Researcher: The target is a DNA-binding helix-turn-helix protein from Erysipelotrichales: MATKKDFIDIIASKMEMMNITQTELAKKVGVSRRSMSSYMCKISEPSLETLARICKVCELDFNYIFGIIANEECISDLFLKQDEMQLVKLYRELDDVQKNKFIEVAESLNSVLKK

The starting antibody Fv, numbered sequentially along each chain, is: VH: EVQLVQSGAEVKKPGASVKVSCKASGYTFTRYYIYWVRQAPGQGLEWIGEILAQDNDINFNEKFKSRATLTVDTSTSTAYLELSSLRSEDTAVYYCARFGASDYWGQGTLVTVSS VL: DIQMTQSPSSLSASVGDRVTITCKASQNIYSRLAWFQQKPGKAPKGLIYSASKLASGVPSRFSGSGSGTDFTLTISSLQPEDFATYYCQQQLDAPLTFGQGTKVEIK

Modeller: All the structures and binding effects we discuss come from computed predictions, not from laboratory measurements.

Researcher: The first step is VL A94D, in CDR-L3. Is that predicted to give a stronger binder or a weaker one?

Modeller: A stronger one. The starting design has no reliable pose, whereas the new aspartate forms salt bridges with target R33 and R34. These neighbouring arginines on a helix probably give the carboxylate an anchor that alanine cannot use. This becomes the current lead.

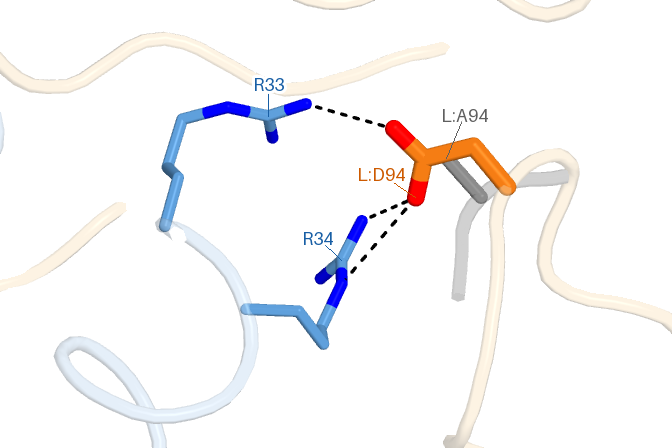
VL A94D beside target R33 and R34, with the old side chain gray, the new one orange and target residues blue. Only one of the repeated predictions is pictured each time, with dashes for its possible hydrogen bonds; the text follows the consensus of the predictions, so the two can differ.

Researcher: Is VH D55S, in CDR-H2, an upgrade?

Modeller: No, a large predicted downgrade. The aspartate rests against target T21, and with serine the model cannot place the binder with confidence. Serine may lack the reach or charge to hold this polar patch. The aspartate stays.

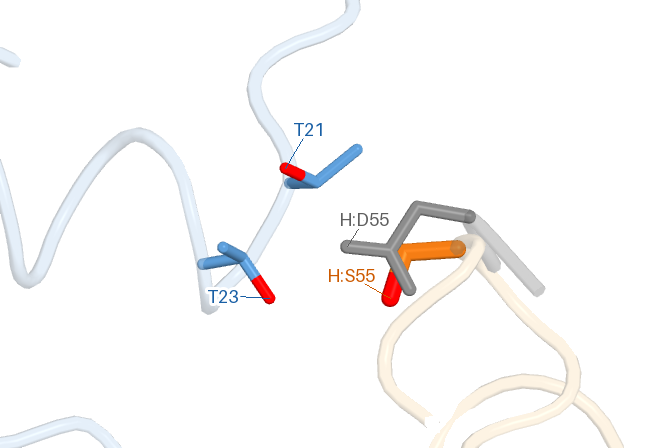
VH D55S overlaid on the earlier pose, near target T21 and T23.

Researcher: Does combining VH Y32D in CDR-H1, VH F99V in CDR-H3 and VL D94S reduce affinity?

Modeller: Yes, predicted affinity falls sharply, and no dependable pose remains. In the lead, VH Y32 lies against target C41 and VH F99 grazes it. Both rings disappear, along with the charge that pairs with target R33 and R34. Any of these losses could be responsible.

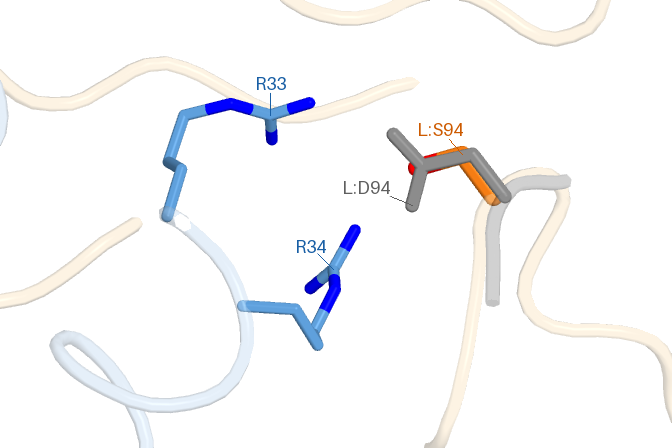
VL D94S overlaid on the earlier pose, near target R33 and R34.

Researcher: VH R31I, in CDR-H1: keep or toss?

Modeller: Either, since predicted binding hardly moves. The arginine contacts target A12, hydrogen-bonds to S13 and pairs with E16. Isoleucine gives these up, but its backbone bonds to target Q22. VH Q54 and VL S50 also gain hydrogen bonds to the target backbone, at Q22 and I43, which may compensate. The lead retains arginine.

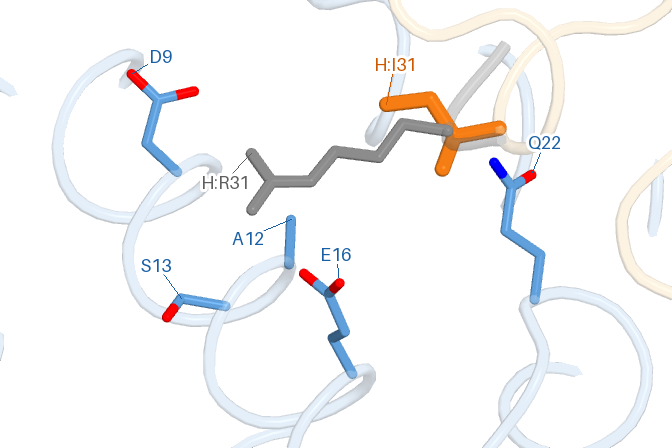
VH R31I with target A12, S13, E16 and Q22.

Researcher: Is VL D94K likely to make the binder stickier?

Modeller: No, it is expected to be far less sticky, with no trustworthy pose. Lysine puts a positive charge where aspartate pairs with target R33 and R34, so repulsion probably replaces attraction. With the alanine result, this argues for keeping an acid here.

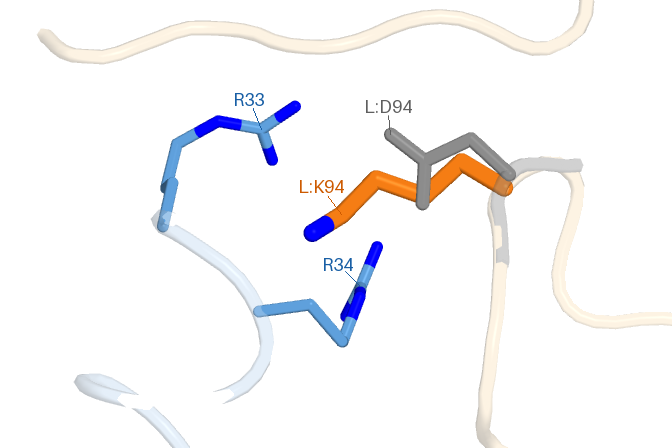
VL D94K overlaid on the earlier pose, near target R33 and R34.

Researcher: Do VH R31K, VH D57M in CDR-H2 and VH A101L in CDR-H3 together make a stronger or weaker binder?

Modeller: A much weaker one in the prediction, and its placement is uncertain. The replacements alter the arginine facing target E16, remove an aspartate that hydrogen-bonds to target T23, and add bulk where alanine skims target C41, K42 and I43. Lost polar contacts and crowding are both plausible, but this step cannot separate them.

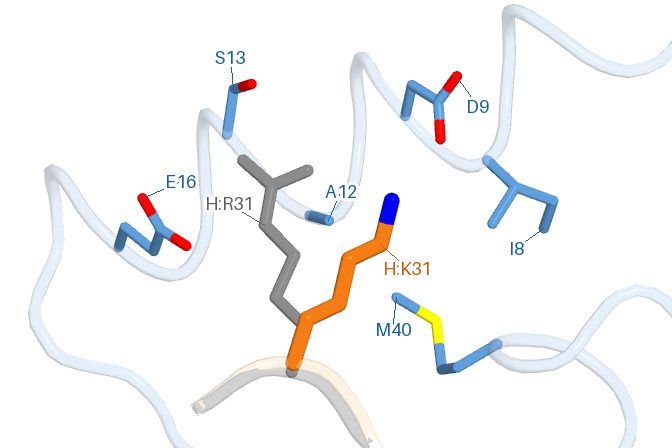
VH R31K overlaid on the earlier pose, near target A12, S13 and E16.

Researcher: Is VH R31K alone an upgrade?

Modeller: No, a predicted downgrade, though milder than the triple replacement. The pose shifts, and lysine only brushes target C41 instead of engaging A12, S13 and E16. VH D55 gains a hydrogen bond to the backbone of target Q22, while VH N59 loses one to target R33. Preserving charge is evidently not enough, and the contacts leave unclear why isoleucine is tolerated better. The lead is unchanged.

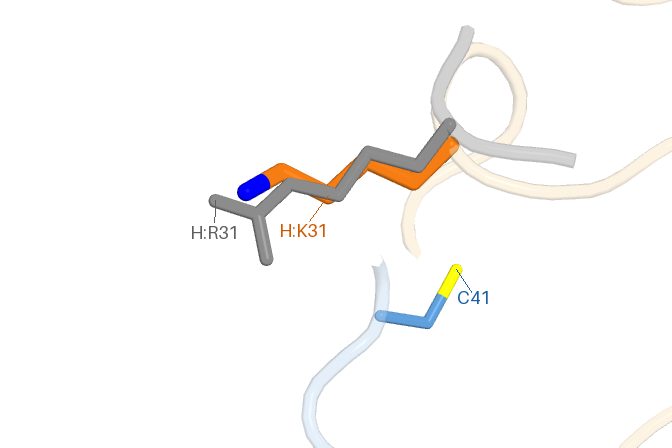
VH R31K near target C41, with the earlier binder overlaid on the new pose.

Researcher: Does VH F99Y reduce affinity?

Modeller: No, modelled affinity rises. Phenylalanine only grazes target C41, but tyrosine sits against S37, C41 and I43 and hydrogen-bonds to S38. A ring with a hydroxyl seems well suited to this partly polar, partly greasy surface. VH A101 also settles against target I43, VH Q54 bonds to the backbone of target Q22, and VH R31 trades target S13 and E16 for a salt bridge with D9. This is now the current lead.

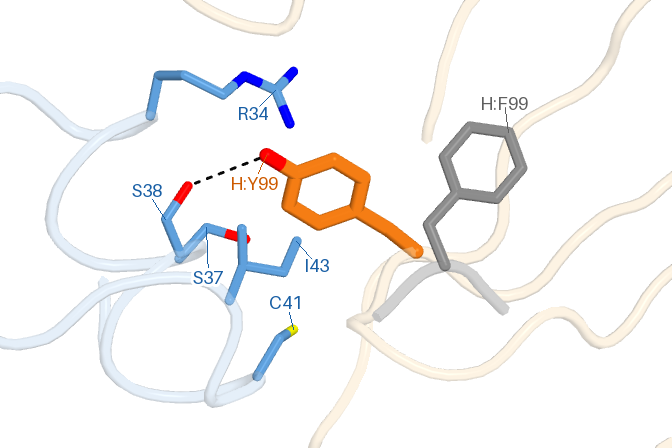
VH F99Y with target S37, S38, C41 and I43.

Researcher: VL R32M in CDR-L1 with VL L92S in CDR-L3: keep or toss?

Modeller: Either, as computed binding is about level. The arginine's hydrogen bond to target S38 gives way to methionine lying against target S44, while VL position 92 remains at the fringe of target R34. Elsewhere, VH D57 gains a hydrogen bond to target T23 and VH Y99 meets target R34, but VL S50 loses its backbone partner at target I43. The trades may cancel, and neither replacement is adopted here.

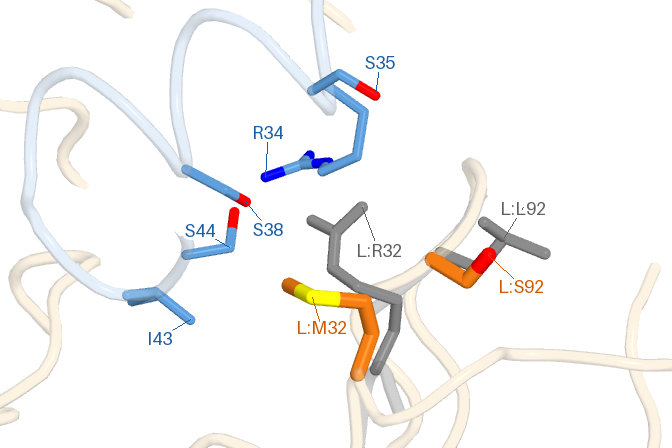
VL R32M and VL L92S with target R34, S38 and S44.

Researcher: Is VL L92S by itself likely to make it stickier?

Modeller: No, the prediction is essentially unchanged. Leucine and serine both make only glancing contact with target R34, so this position probably contributes little. The lead keeps leucine.

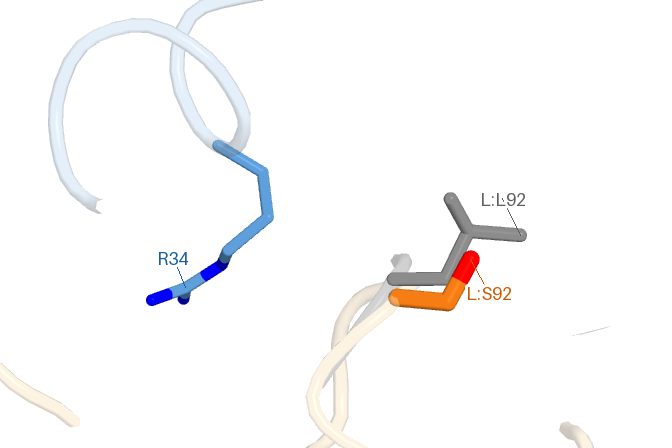
VL L92S beside target R34.

Researcher: What about VH S102P in CDR-H3, VL R32M and VL S50G in CDR-L2: stronger or weaker?

Modeller: Stronger, the model predicts, and all three enter the lead. Methionine again swaps the bond to target S38 for contact with S44. Glycine gives up serine's hydrogen bond to the backbone of target I43, and VL Y49 loses its packing on that residue. Neither serine nor proline at VH 102 touches the target steadily, but neighbouring VH A101 gains a backbone-to-backbone hydrogen bond with target C41.

Proline may shape the loop, or glycine may make room. VL R32M looked neutral earlier, but no replacement can take the credit alone.

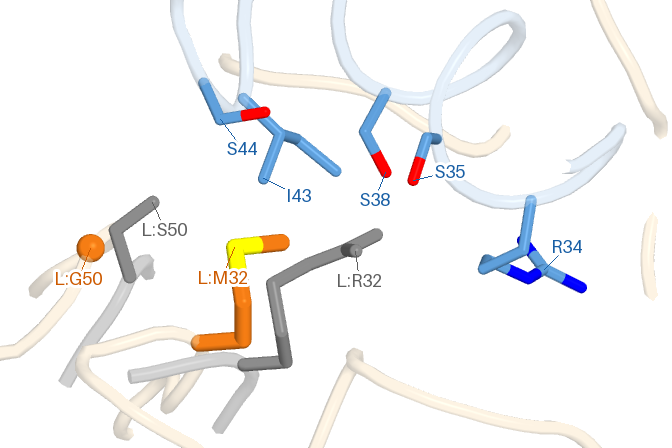
VL R32M and VL S50G with target S38, I43 and S44.

Researcher: Is VH D55Y an upgrade?

Modeller: No, a severe predicted downgrade that leaves the pose unresolved. In the current lead, the aspartate lies against target T21 and hydrogen-bonds to T23. Since both small serine and bulky tyrosine fare badly, the site seems to favor a compact carboxylate that can accept hydrogen bonds. Aspartate remains.

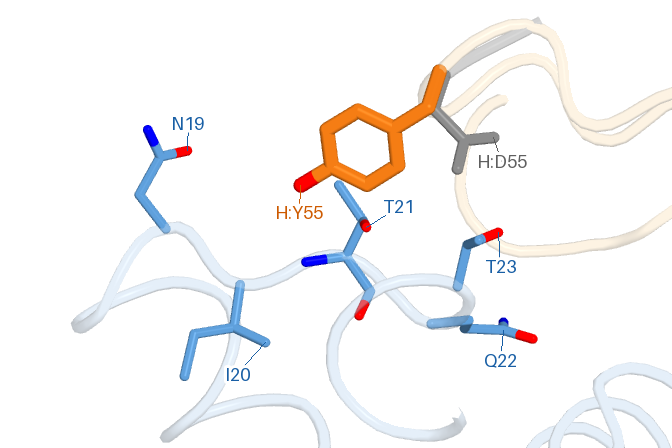
VH D55Y overlaid on the earlier pose, near target T21, Q22 and T23.

Researcher: Do VH T28K in CDR-H1 and VH Q54E in CDR-H2 reduce affinity?

Modeller: No, predicted affinity increases, and both carry forward. Threonine has no stable contact, whereas the longer, positive lysine reaches target E16 to form a salt bridge. Glutamate preserves glutamine's contact with target T21 and its hydrogen bond to the Q22 backbone. The added bridge is a plausible explanation, although neither replacement appears alone.

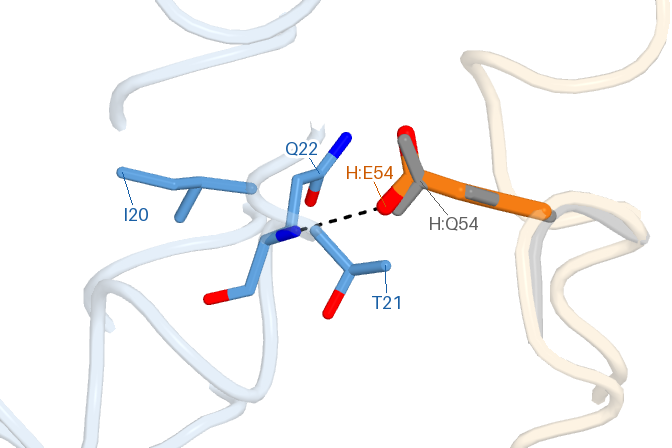
VH Q54E with target I20, T21 and Q22.

Researcher: VH Y99F with VH G100N, both in CDR-H3: keep or toss?

Modeller: Toss. Predicted binding is far worse, with no convincing pose. Phenylalanine lacks the hydroxyl that bonds to target S38, and asparagine adds a side chain where glycine passes close to target C41 and I43. Earlier leads hold a pose with phenylalanine, so losing glycine may contribute through crowding or an altered loop shape.

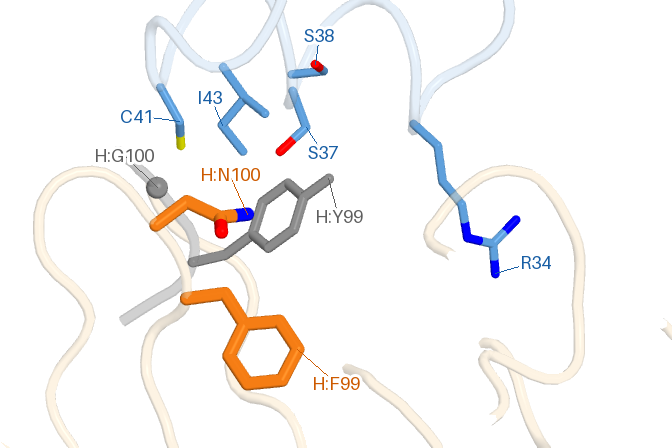
VH Y99F and VH G100N with target S37, S38, C41 and I43.

Researcher: Are VH Y33W in CDR-H1 and VH G100K likely to make it stickier?

Modeller: No, likely much less sticky, and the model finds no secure placement. VH Y33 lies against target R33 and S37, where tryptophan may be too large. Lysine brings bulk and charge to the glycine position beside target C41 and I43. Both variants lacking this glycine do badly, but each carries another replacement. The lead stands.

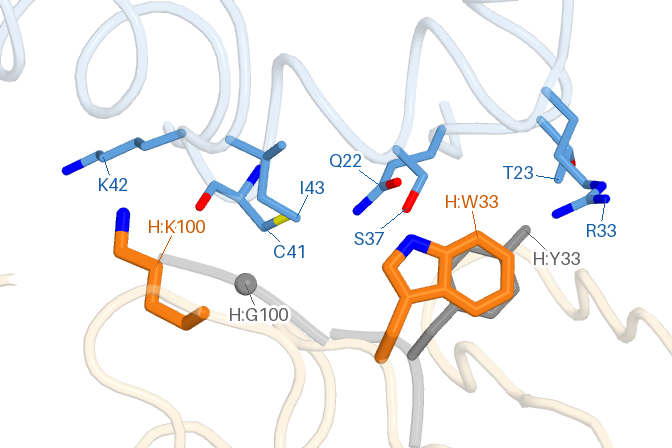
VH Y33W and VH G100K overlaid on the earlier pose, near target R33, S37, C41 and I43.

Researcher: Does VH E54Y give a stronger binder or a weaker one?

Modeller: A weaker one, by prediction, so glutamate stays. Tyrosine makes only slight contact with target T21 and loses the hydrogen bond to the Q22 backbone. Neighbouring VH D55 also loses a hydrogen bond to target T21. Glutamine and glutamate both fit, suggesting that a flexible polar side chain suits this spot better than a ring.

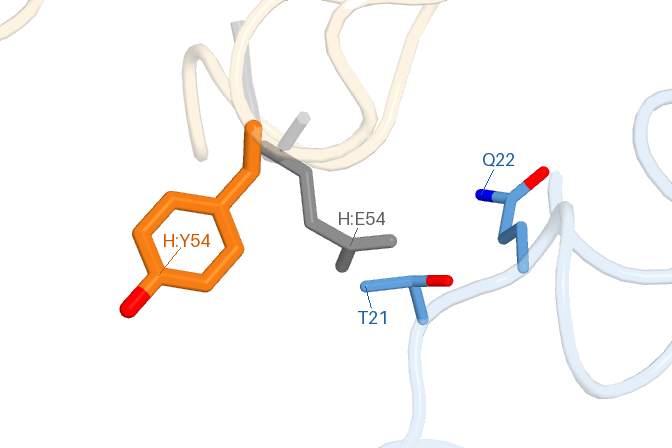
VH E54Y with target T21 and Q22.

Researcher: Is the combination of VH Y33N, VH D57I and framework replacement VL Y49Q an upgrade?

Modeller: No, a steep predicted downgrade without a credible pose. It removes the VH ring against target R33 and S37, and the VL ring that in this lead again rests on target I43. Isoleucine also cannot reproduce the salt bridge from VH D57 to target R33. Their separate costs are unknown.

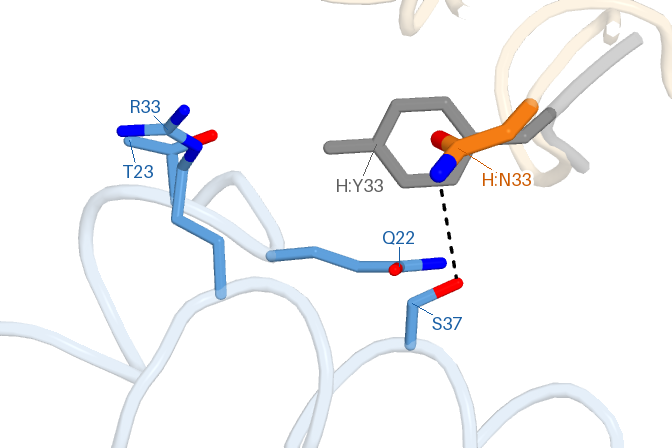
VH Y33N with target Q22, T23, R33 and S37.

Researcher: Which design comes out best overall?

Modeller: The current lead, carrying VH T28K, Q54E, F99Y and S102P with VL R32M, S50G and A94D. It is predicted to bind far better than the start, with moderate confidence in the interface.

Its sequence is: VH: EVQLVQSGAEVKKPGASVKVSCKASGYKFTRYYIYWVRQAPGQGLEWIGEILAEDNDINFNEKFKSRATLTVDTSTSTAYLELSSLRSEDTAVYYCARYGAPDYWGQGTLVTVSS VL: DIQMTQSPSSLSASVGDRVTITCKASQNIYSMLAWFQQKPGKAPKGLIYGASKLASGVPSRFSGSGSGTDFTLTISSLQPEDFATYYCQQQLDDPLTFGQGTKVEIK

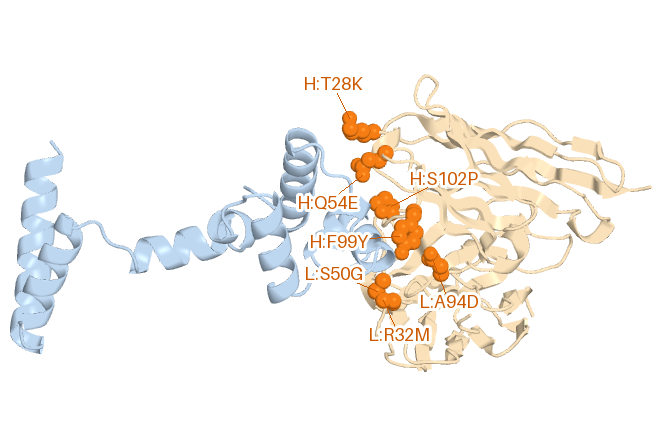
The final complex, with the target pale blue, the binder pale orange and side chains that differ from the start as orange spheres.

Researcher: What does this target want from a binder?

Modeller: The predictions favor acids around target R33 and R34. VL D94 has the clearest support, joined in the modelled interface by VH E50 and D57. Target T21 to T23 favors polar partners, with aspartate at VH 55 and glutamate or glutamine at VH 54. Along target S37 to I43, tyrosine at VH 99 supplies both packing and a hydrogen bond.

With less certainty, because they change only in combinations, the predictions favor lysine at VH 28 facing target E16, small residues at VH 100 and 101, and tyrosines at VH 32, VH 33 and VL 49. VL 92 appears tolerant. They disfavor positive charge at VL 94, lysine at VH 31, serine at VH 55, and tyrosine at VH 54 or 55.